Q: The target is a response regulator receiver domain-containing protein from Mucilaginibacter.

Target sequence: MNLSFIVIDDTELDQFIAKRMIGQAGKHFEVKSFYEARSAFEFIKSESELLSADVATLVLLDMYMPVMNGYDFLEAFETLDPKVQDKYYIVALTSSVDRTDNARFRSYKSVKGVLCKPLSATDLTSVITRMIAEKGIVIP

Starting minibinder: DEDEREAERIKELFIERLPSLFREAKKNPDFPEEFERYIELFRDLFKDDEDARELAELFEAMKQ

The two are predicted to dock like this:
């Protein structure tokens, strides 16, 4: 099973930061960037239609985006076939440390973690390690 | 050389982002902590870069 990444964030600086942290965590990880939540959702829908490979994907989801925010993305994502949902490990990124916001993010069953922006190498490594353990992924 | 291009790109991205960061600060009570986290990350990524140290000082001055 291969590990890949999706980064959903409307801010170019935060996209750059995420790509750099992913590169520090391991070389040659596949990374797809989406500056709009709708584009990422449509990609995921089309991927499920292809019935494609055994790929586990870690999704870094910015919660506060214009037009379609992270909550809107999660609502749409959770309508998908459970087998499709299981291919994606969603980690919410937020600028807020408020416990109320954290509880709301975690109320979505598909959300597996919550991290503060900007993404750090330490936090990213922690969530990758957790995903690997939960999914039984073997990294060579 | 490649590192020099990346450092220049990051500087550009921070400068492009600064006006929106100010606007968000007026709306977001967590801005001082968030802004400090971004500055700290920038310093860490470029701790051996003299130009980056100057940019970090500029970012600190924006806190007023």
């Amino acid at each position: 099973m291969n590990l890949s990444f999706i980064v959903i964030d409307d801010t170019e600086l935060d996209q750059f930061i995420a790509k750099r942290m992913i590169g520090q965590a391991g070389k040659h990880f596949e990374v797809k960037s989406f500056y709009e939540a709708r584009s990422a959702f449509e990609f995921i829908k089309s991927e499920s239609e292809l019935l494609s490979a055994d790929v586990a994907t870690l999704v870094l989801l910015d919660m506060y985006m214009p037009v379609m925010n992270g909550y809107d993305f999660l609502e749409a994502f959770e309508t998908l076939d459970p087998k499709v949902q299981d291919k994606y490990y969603i980690v919410a990124l937020t600028s807020s440390v408020d416990r109320t916001d954290n509880a709301r993010f975690r109320s979505y069953k598909s959300v597996k973690g919550v991290l503060c922006k900007p993404l750090s190498a330490t936090d990213l490594t922690s969530v990758i390690t957790r995903m690997i353990a939960e999914k039984g992924i073997v990294i060579p | 050389d490649e590192d020099e291009r990346e450092a220049e790109r990051i500087k550009e991205l921070f400068i492009e982002r600064l006006p929106s960061l100010f606007r968000e600060a007026k709306k977001n009570p967590d801005f001082p902590e968030e802004f400090e986290r971004y500055i700290e990350l920038f310093r860490d990524l470029f701790k051996d870069d003299e130009d980056a140290r100057e940019l970090a000082e500029l970012f600190e001055a924006m806190k007023q």

A: Every structure and binding effect described here is a computational prediction, not a measurement.

Q: The first trial makes Glu2Tyr/Glu57Asp in the binder. What happens?

A: Neither Glu2, in a loop, nor Glu57, in helix 3, has a steady target contact. Predicted binding is improved, and this becomes the parent, the design that further mutations build on. The new residues also lack steady contacts, so the cause is unclear, although binder Arg9 now meets target Phe16 and binder Phe14 meets target Ile17.

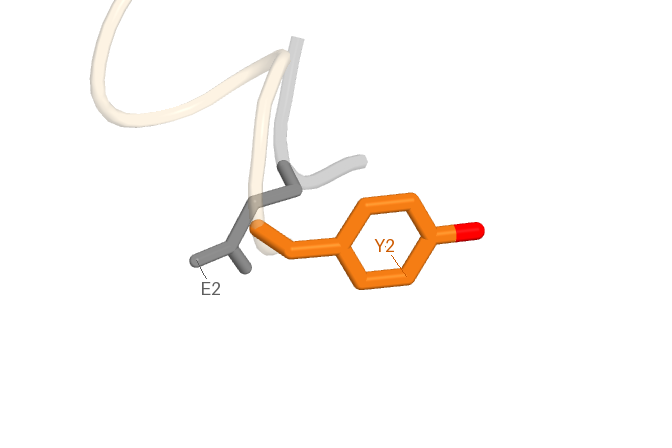
Glu2Tyr, with the old side chain gray and the new one orange; target residues, blue in close-ups, are too distant to appear here. These views use one predicted model apiece and draw its polar contacts as dashes; a bond that most other predictions lack is treated as absent in the text.

Q: What about Tyr38Met in helix 2?

A: Tyr38 lies against target Leu13, Asp14, Ile17, Lys117 and Pro118, and hydrogen-bonds to that aspartate. Predicted affinity decreases sharply. The variant has no reliable placement on the target, suggesting that a flexible chain cannot replace the broad, flat ring.

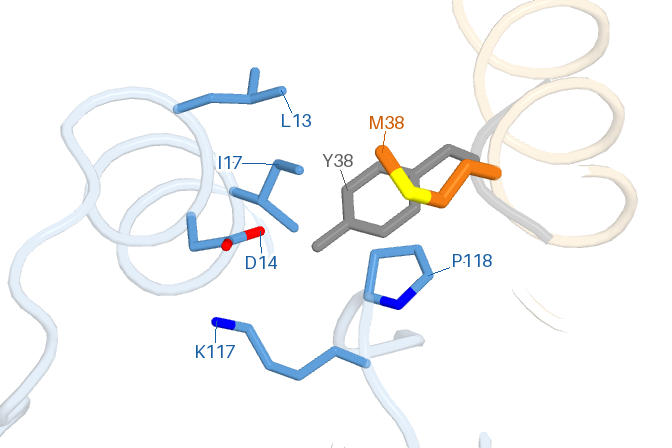
Tyr38Met overlaid on the parent's pose, with target Leu13, Asp14, Ile17, Lys117 and Pro118.

Q: And Tyr38Arg?

A: Replacing the same ring, this variant ranks far lower. No convincing complex emerges. Arginine could in principle pair with target Asp14, but its charge probably suits neither the hydrophobic surface nor target Lys117.

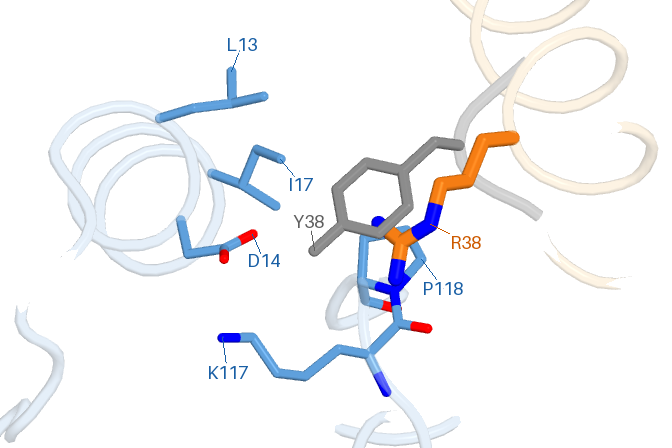
Tyr38Arg overlaid on the parent's pose, near target Asp14, Ile17 and Lys117.

Q: How does Leu13Phe/Leu41Ile fare?

A: Binder Leu13, in helix 1, touches target Glu12, Leu13 and Phe16, while Leu41, in helix 2, rests on target Ile17 and Pro118. The pair is predicted to be severely damaging. The binding mode becomes uncertain; added bulk or altered branching may spoil the fit, but the two cannot be separated.

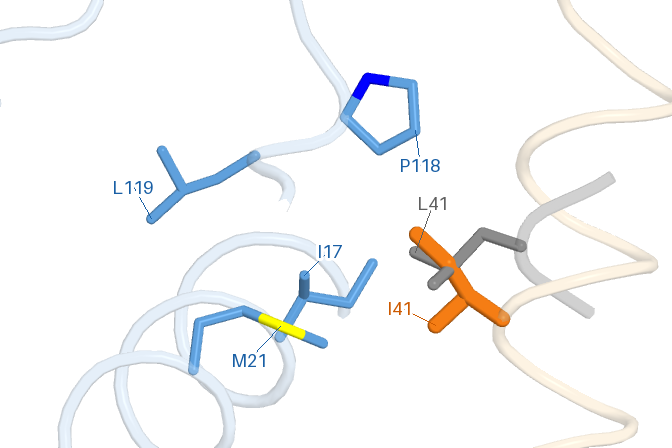
Leu41Ile beside target Ile17, Met21, Pro118 and Leu119.

Q: What does Pro19Ala/Phe31Tyr/Arg37Ala do?

A: Pro19 in helix 1 and Phe31 in helix 2 have no lasting target contacts. Binder Arg37 hydrogen-bonds to the backbone of target Ser95 and Lys117 and touches its Cys116 and Pro118. The modelled interface improves, and all three mutations are kept. Ala37 retains only the Pro118 contact, and binder Arg17 gains a salt bridge to target Asp14, while some packing on target Phe16 and Leu13 is lost. Removing proline may steady helix 1, though this trial isolates no cause.

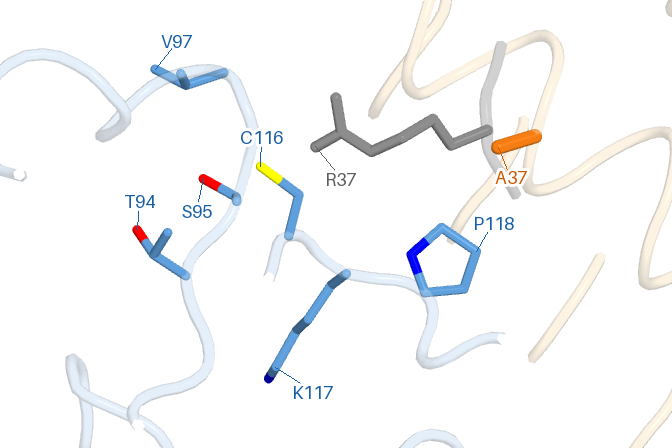
Arg37Ala with target Ser95, Cys116, Lys117 and Pro118.

Q: What about Leu58Glu in helix 3?

A: Leu58 has no regular partner on the target. The variant ranks higher and becomes the parent. Glu58 has no partner either, binder Leu13 leaves target Leu13, and binder Tyr38 loses its hydrogen bond to target Asp14. These contacts do not explain the gain.

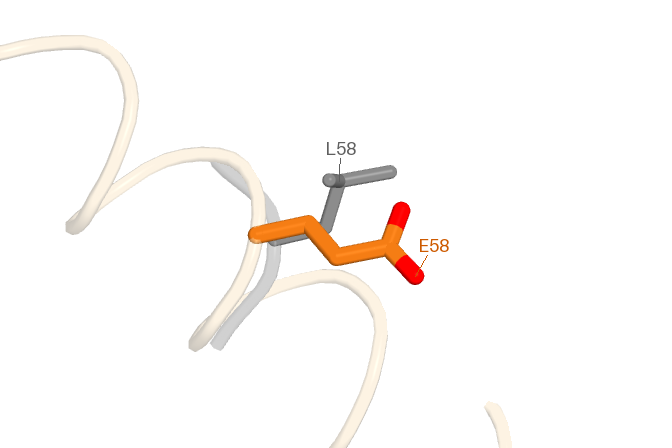
Leu58Glu, with no target residue near enough to draw.

Q: And Glu6Leu/Leu45Pro?

A: Glu6 in helix 1 grazes target Phe16, and Leu45 in helix 2 leans on target Arg20. Predicted binding is greatly reduced. No dependable pose remains, plausibly because proline lacks the backbone hydrogen that a helix needs, although Glu6Leu may contribute.

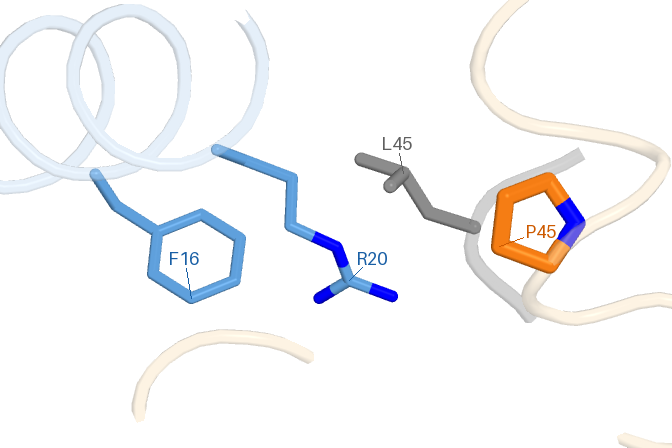
Leu45Pro overlaid on the parent's pose, with target Phe16 and Arg20.

Q: What happens with Arg9Glu/Phe14Glu in helix 1?

A: Arg9 forms a salt bridge with target Glu12, and Phe14 covers target Leu13 and Ile17. Predicted affinity decreases steeply. The binder finds no clear placement. Probably one glutamate repels target Glu12 while the other puts charge against a hydrophobic patch.

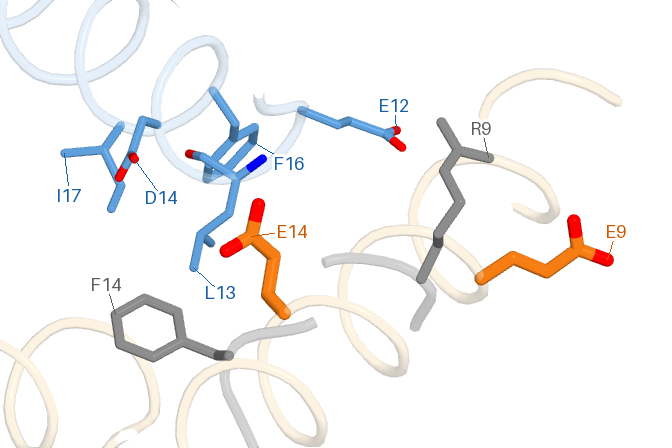
Arg9Glu/Phe14Glu overlaid on the parent's pose, near target Glu12, Leu13 and Ile17.

Q: How about Glu6Leu/Arg17Leu/Leu45Met?

A: Glu6 skims target Phe16, and Leu45 contacts target Arg20. Arg17, in helix 1, touches target Leu13 and pairs with target Asp14. The combination ranks far lower. Its pose is unresolved; losing the salt bridge is one plausible cause, but any of the three mutations could matter.

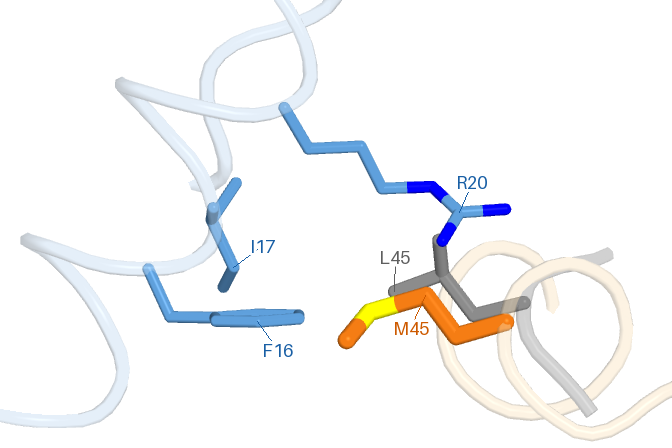
Leu45Met beside target Phe16, Ile17 and Arg20.

Q: What does Ala7Leu/Leu45Ile do?

A: Ala7, in helix 1, makes no steady contact, while Leu45 sits against target Arg20. Predicted affinity increases, giving a new parent. Leu7 and Ile45 both reach target Phe16, as does binder Tyr2, and the Arg20 contact remains. Surrounding that aromatic ring with hydrophobic side chains probably helps by shielding it from water.

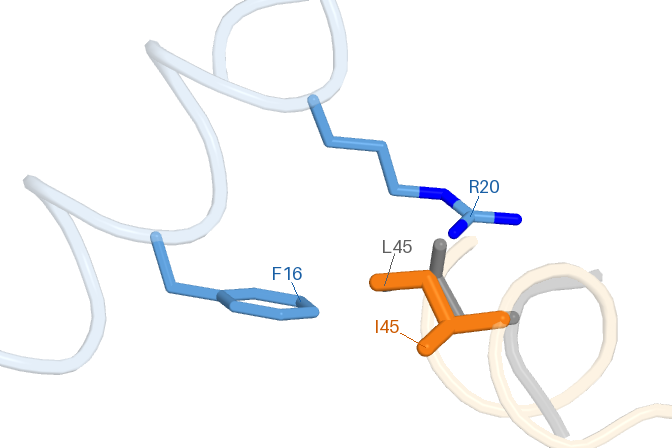
Leu45Ile with target Phe16 and Arg20.

Q: And Tyr2Phe/Ile10Leu?

A: Both old residues touch target Phe16, and Ile10, in helix 1, also meets target Glu12. The modelled interface deteriorates. Both replacements keep Phe16, but Leu10 loses Glu12, and binder Tyr38 trades its contact with target Lys117 for a hydrogen bond to target Asp14. Isoleucine's shape may fit better, though the pair leaves that open.

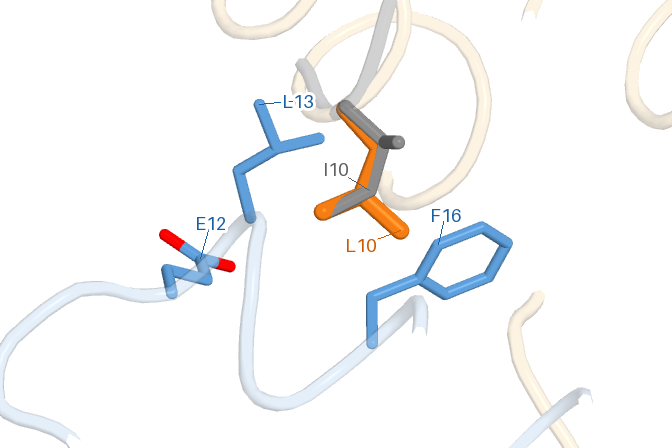
Ile10Leu with target Glu12, Leu13 and Phe16.

Q: What about Tyr31Phe/Tyr38Phe?

A: In this parent, Tyr31 touches target Val97, and Tyr38 rests on target Lys117 and Pro118. Predicted binding is essentially unchanged, so the parent stays. Phe31 loses its contact, but Phe38 keeps both partners, suggesting that the ring there matters more than the hydroxyl.

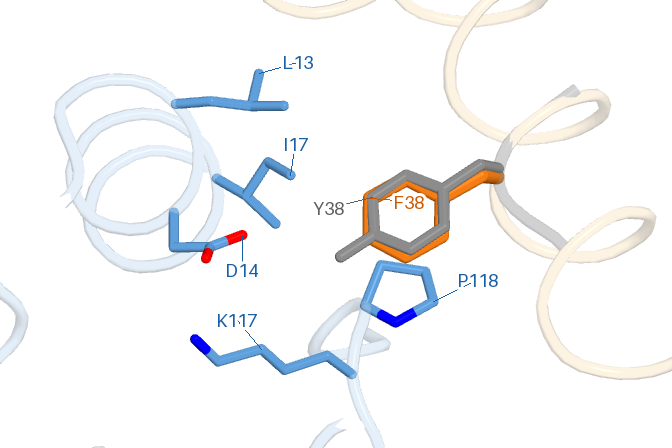
Tyr38Phe among target Leu13, Asp14, Ile17, Lys117 and Pro118.

Q: How does Tyr2Leu/Ala37Asn fare?

A: Tyr2 contacts target Phe16, and Ala37 contacts target Pro118. The pair is predicted to be tolerated but is not carried forward. Leu2 no longer holds Phe16, Asn37 keeps Pro118, and binder Tyr38 hydrogen-bonds to target Asp14. Neither mutated position seems very demanding.

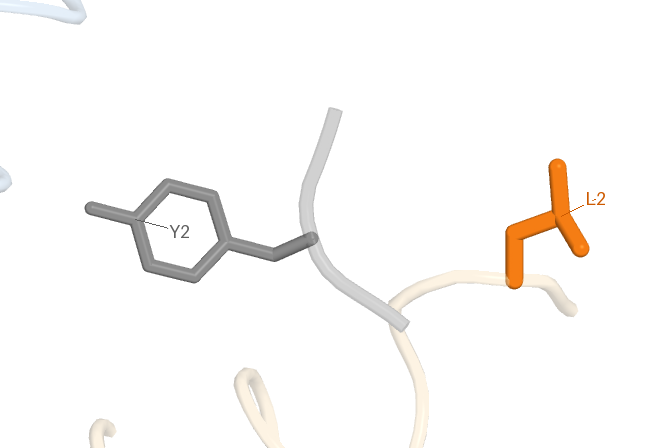
Tyr2Leu, with the parent overlaid on the new pose and no target residue close enough to show.

Q: What happens with Glu34Arg/Tyr38Leu in helix 2?

A: Glu34 hydrogen-bonds to the side chain and backbone of target Ser96, while Tyr38 covers target Lys117 and Pro118. Predicted binding is reduced. Arg34 bonds to the backbone of target Ser95 instead, Leu38 keeps only Pro118, and binder Leu41 loses that proline. Losing the ring is a likely cause, though both positions change.

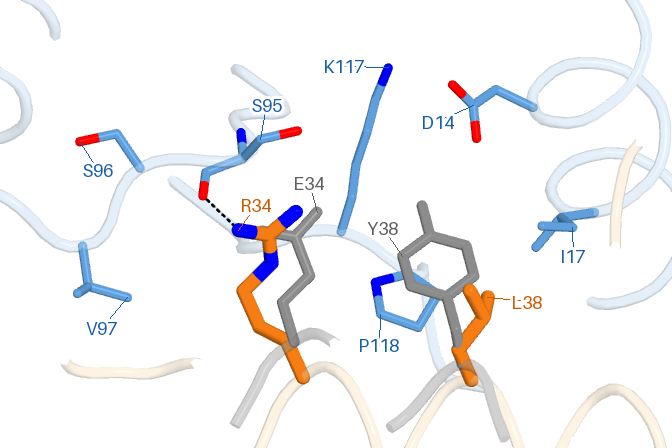
Glu34Arg/Tyr38Leu with target Ser95, Ser96, Lys117 and Pro118.

Q: And Tyr38Ile/Leu41Val?

A: Both old residues meet target Pro118; Tyr38 also reaches target Lys117, and Leu41 target Ile17. The modelled interface deteriorates badly. Ile38 loses Lys117, although Val41 keeps its partners and new contacts appear, including a hydrogen bond from binder Asp44 to target Gln24. Two smaller, beta-branched side chains may fill the site poorly and weaken the helix.

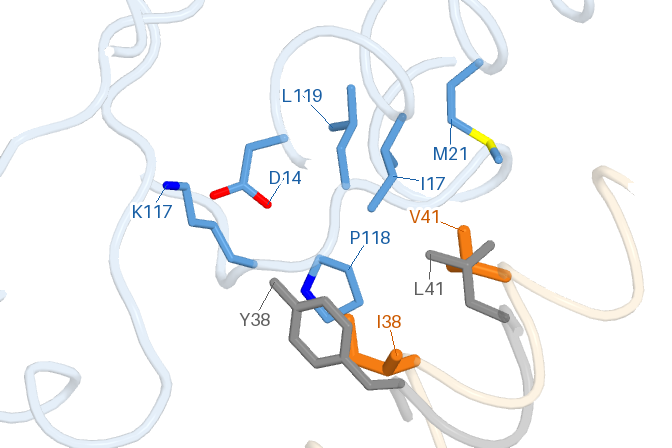
Tyr38Ile/Leu41Val with target Ile17, Met21, Lys117 and Pro118.

Q: What about Glu34Arg/Tyr38His?

A: Again, Glu34 starts on target Ser96, and Tyr38 on target Lys117 and Pro118. The variant ranks about level with the parent, which is retained. Arg34 bonds to the backbone of target Ser95, and His38 touches only Pro118. Since this differs from Glu34Arg/Tyr38Leu only at position 38, a flat aromatic ring seems preferable there.

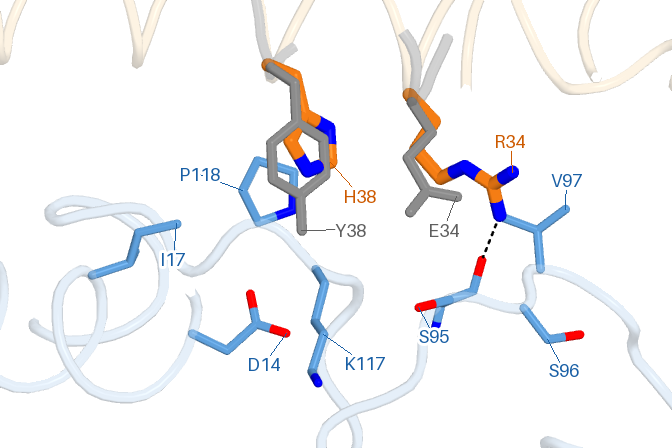
Glu34Arg/Tyr38His with target Ser95, Ser96, Lys117 and Pro118.

Q: What does Glu33Asp/Ile45Leu do?

A: Glu33, in helix 2, only brushes target Arg99, while Ile45 touches target Phe16 and Arg20. Predicted affinity hardly moves, and neither mutation is kept. Asp33 has no steady contact, and Leu45 keeps only Arg20. This hints that Ala7Leu supplies more of the earlier gain than Leu45Ile does.

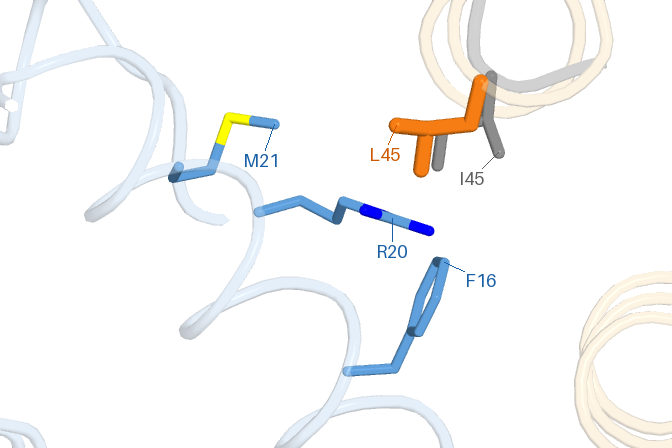
Ile45Leu beside target Phe16, Arg20 and Met21.

Q: And Tyr31Phe alone?

A: Tyr31 lies against target Val97. The mutation is predicted to be tolerated, leaving the parent in place. Phe31 gives up that contact, so both it and the hydroxyl appear dispensable.

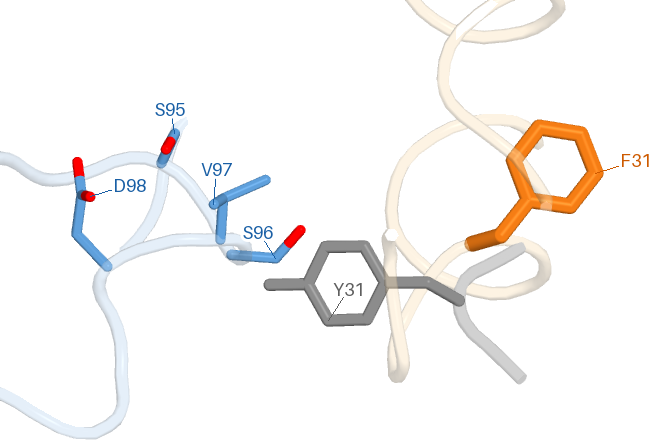
Tyr31Phe near target Ser95, Ser96, Val97 and Asp98.

Q: How does Leu7Met/Pro32Ala fare?

A: Leu7 touches target Phe16, while Pro32, in helix 2, has no steady target contact. The pair is predicted to be advantageous and is kept. Met7 stays on Phe16, and Ala32 gains no partner. Binder Asp30 now meets target Val97, and binder Tyr38 regains its hydrogen bond to target Asp14. Methionine may mould better to the ring, or alanine may settle the helix.

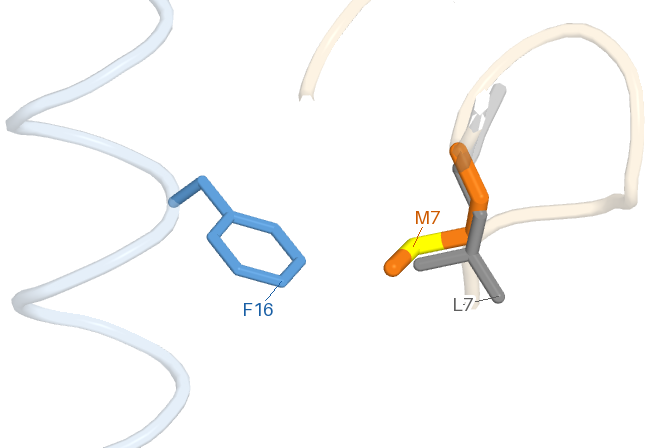
Leu7Met beside target Phe16.

Q: Which design is best overall?

A: This latest parent, which ranks far higher than the start. It carries Glu2Tyr/Ala7Met/Pro19Ala/Phe31Tyr/Pro32Ala/Arg37Ala/Leu45Ile/Glu57Asp/Leu58Glu.

Final sequence: DYDEREMERIKELFIERLASLFREAKKNPDYAEEFEAYIELFRDIFKDDEDARELADEFEAMKQ

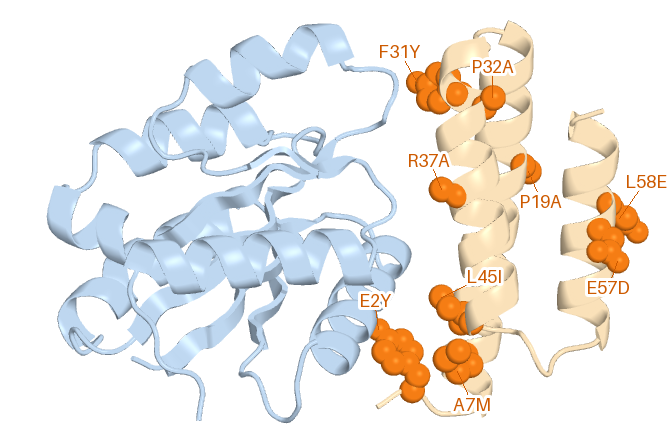
The final complex, with the target pale blue, the binder pale orange and side chains that differ from the start as orange spheres.

Q: What does this target want from a binder?

A: The predictions favor hydrophobic cover for target Leu13, Phe16, Ile17 and Pro118. The clearest preference is an aromatic ring at binder position 38: tyrosine, with phenylalanine or histidine tolerated in the combinations tried. Around target Phe16 and Arg20, they favor binder methionine or leucine at 7, isoleucine at 10, and isoleucine or leucine at 45. They also favor keeping binder Leu13, Phe14 and Leu41, plus Arg9 and Arg17 opposite target Glu12 and Asp14, although that evidence comes from combined mutations. Binder positions 2, 31, 34 and 37 appear more permissive.

The changes to avoid in the binder are a nonaromatic residue at 38 and, less certainly, acidic residues at 9 and 14, smaller or beta-branched residues at 41, and proline within the interface helices.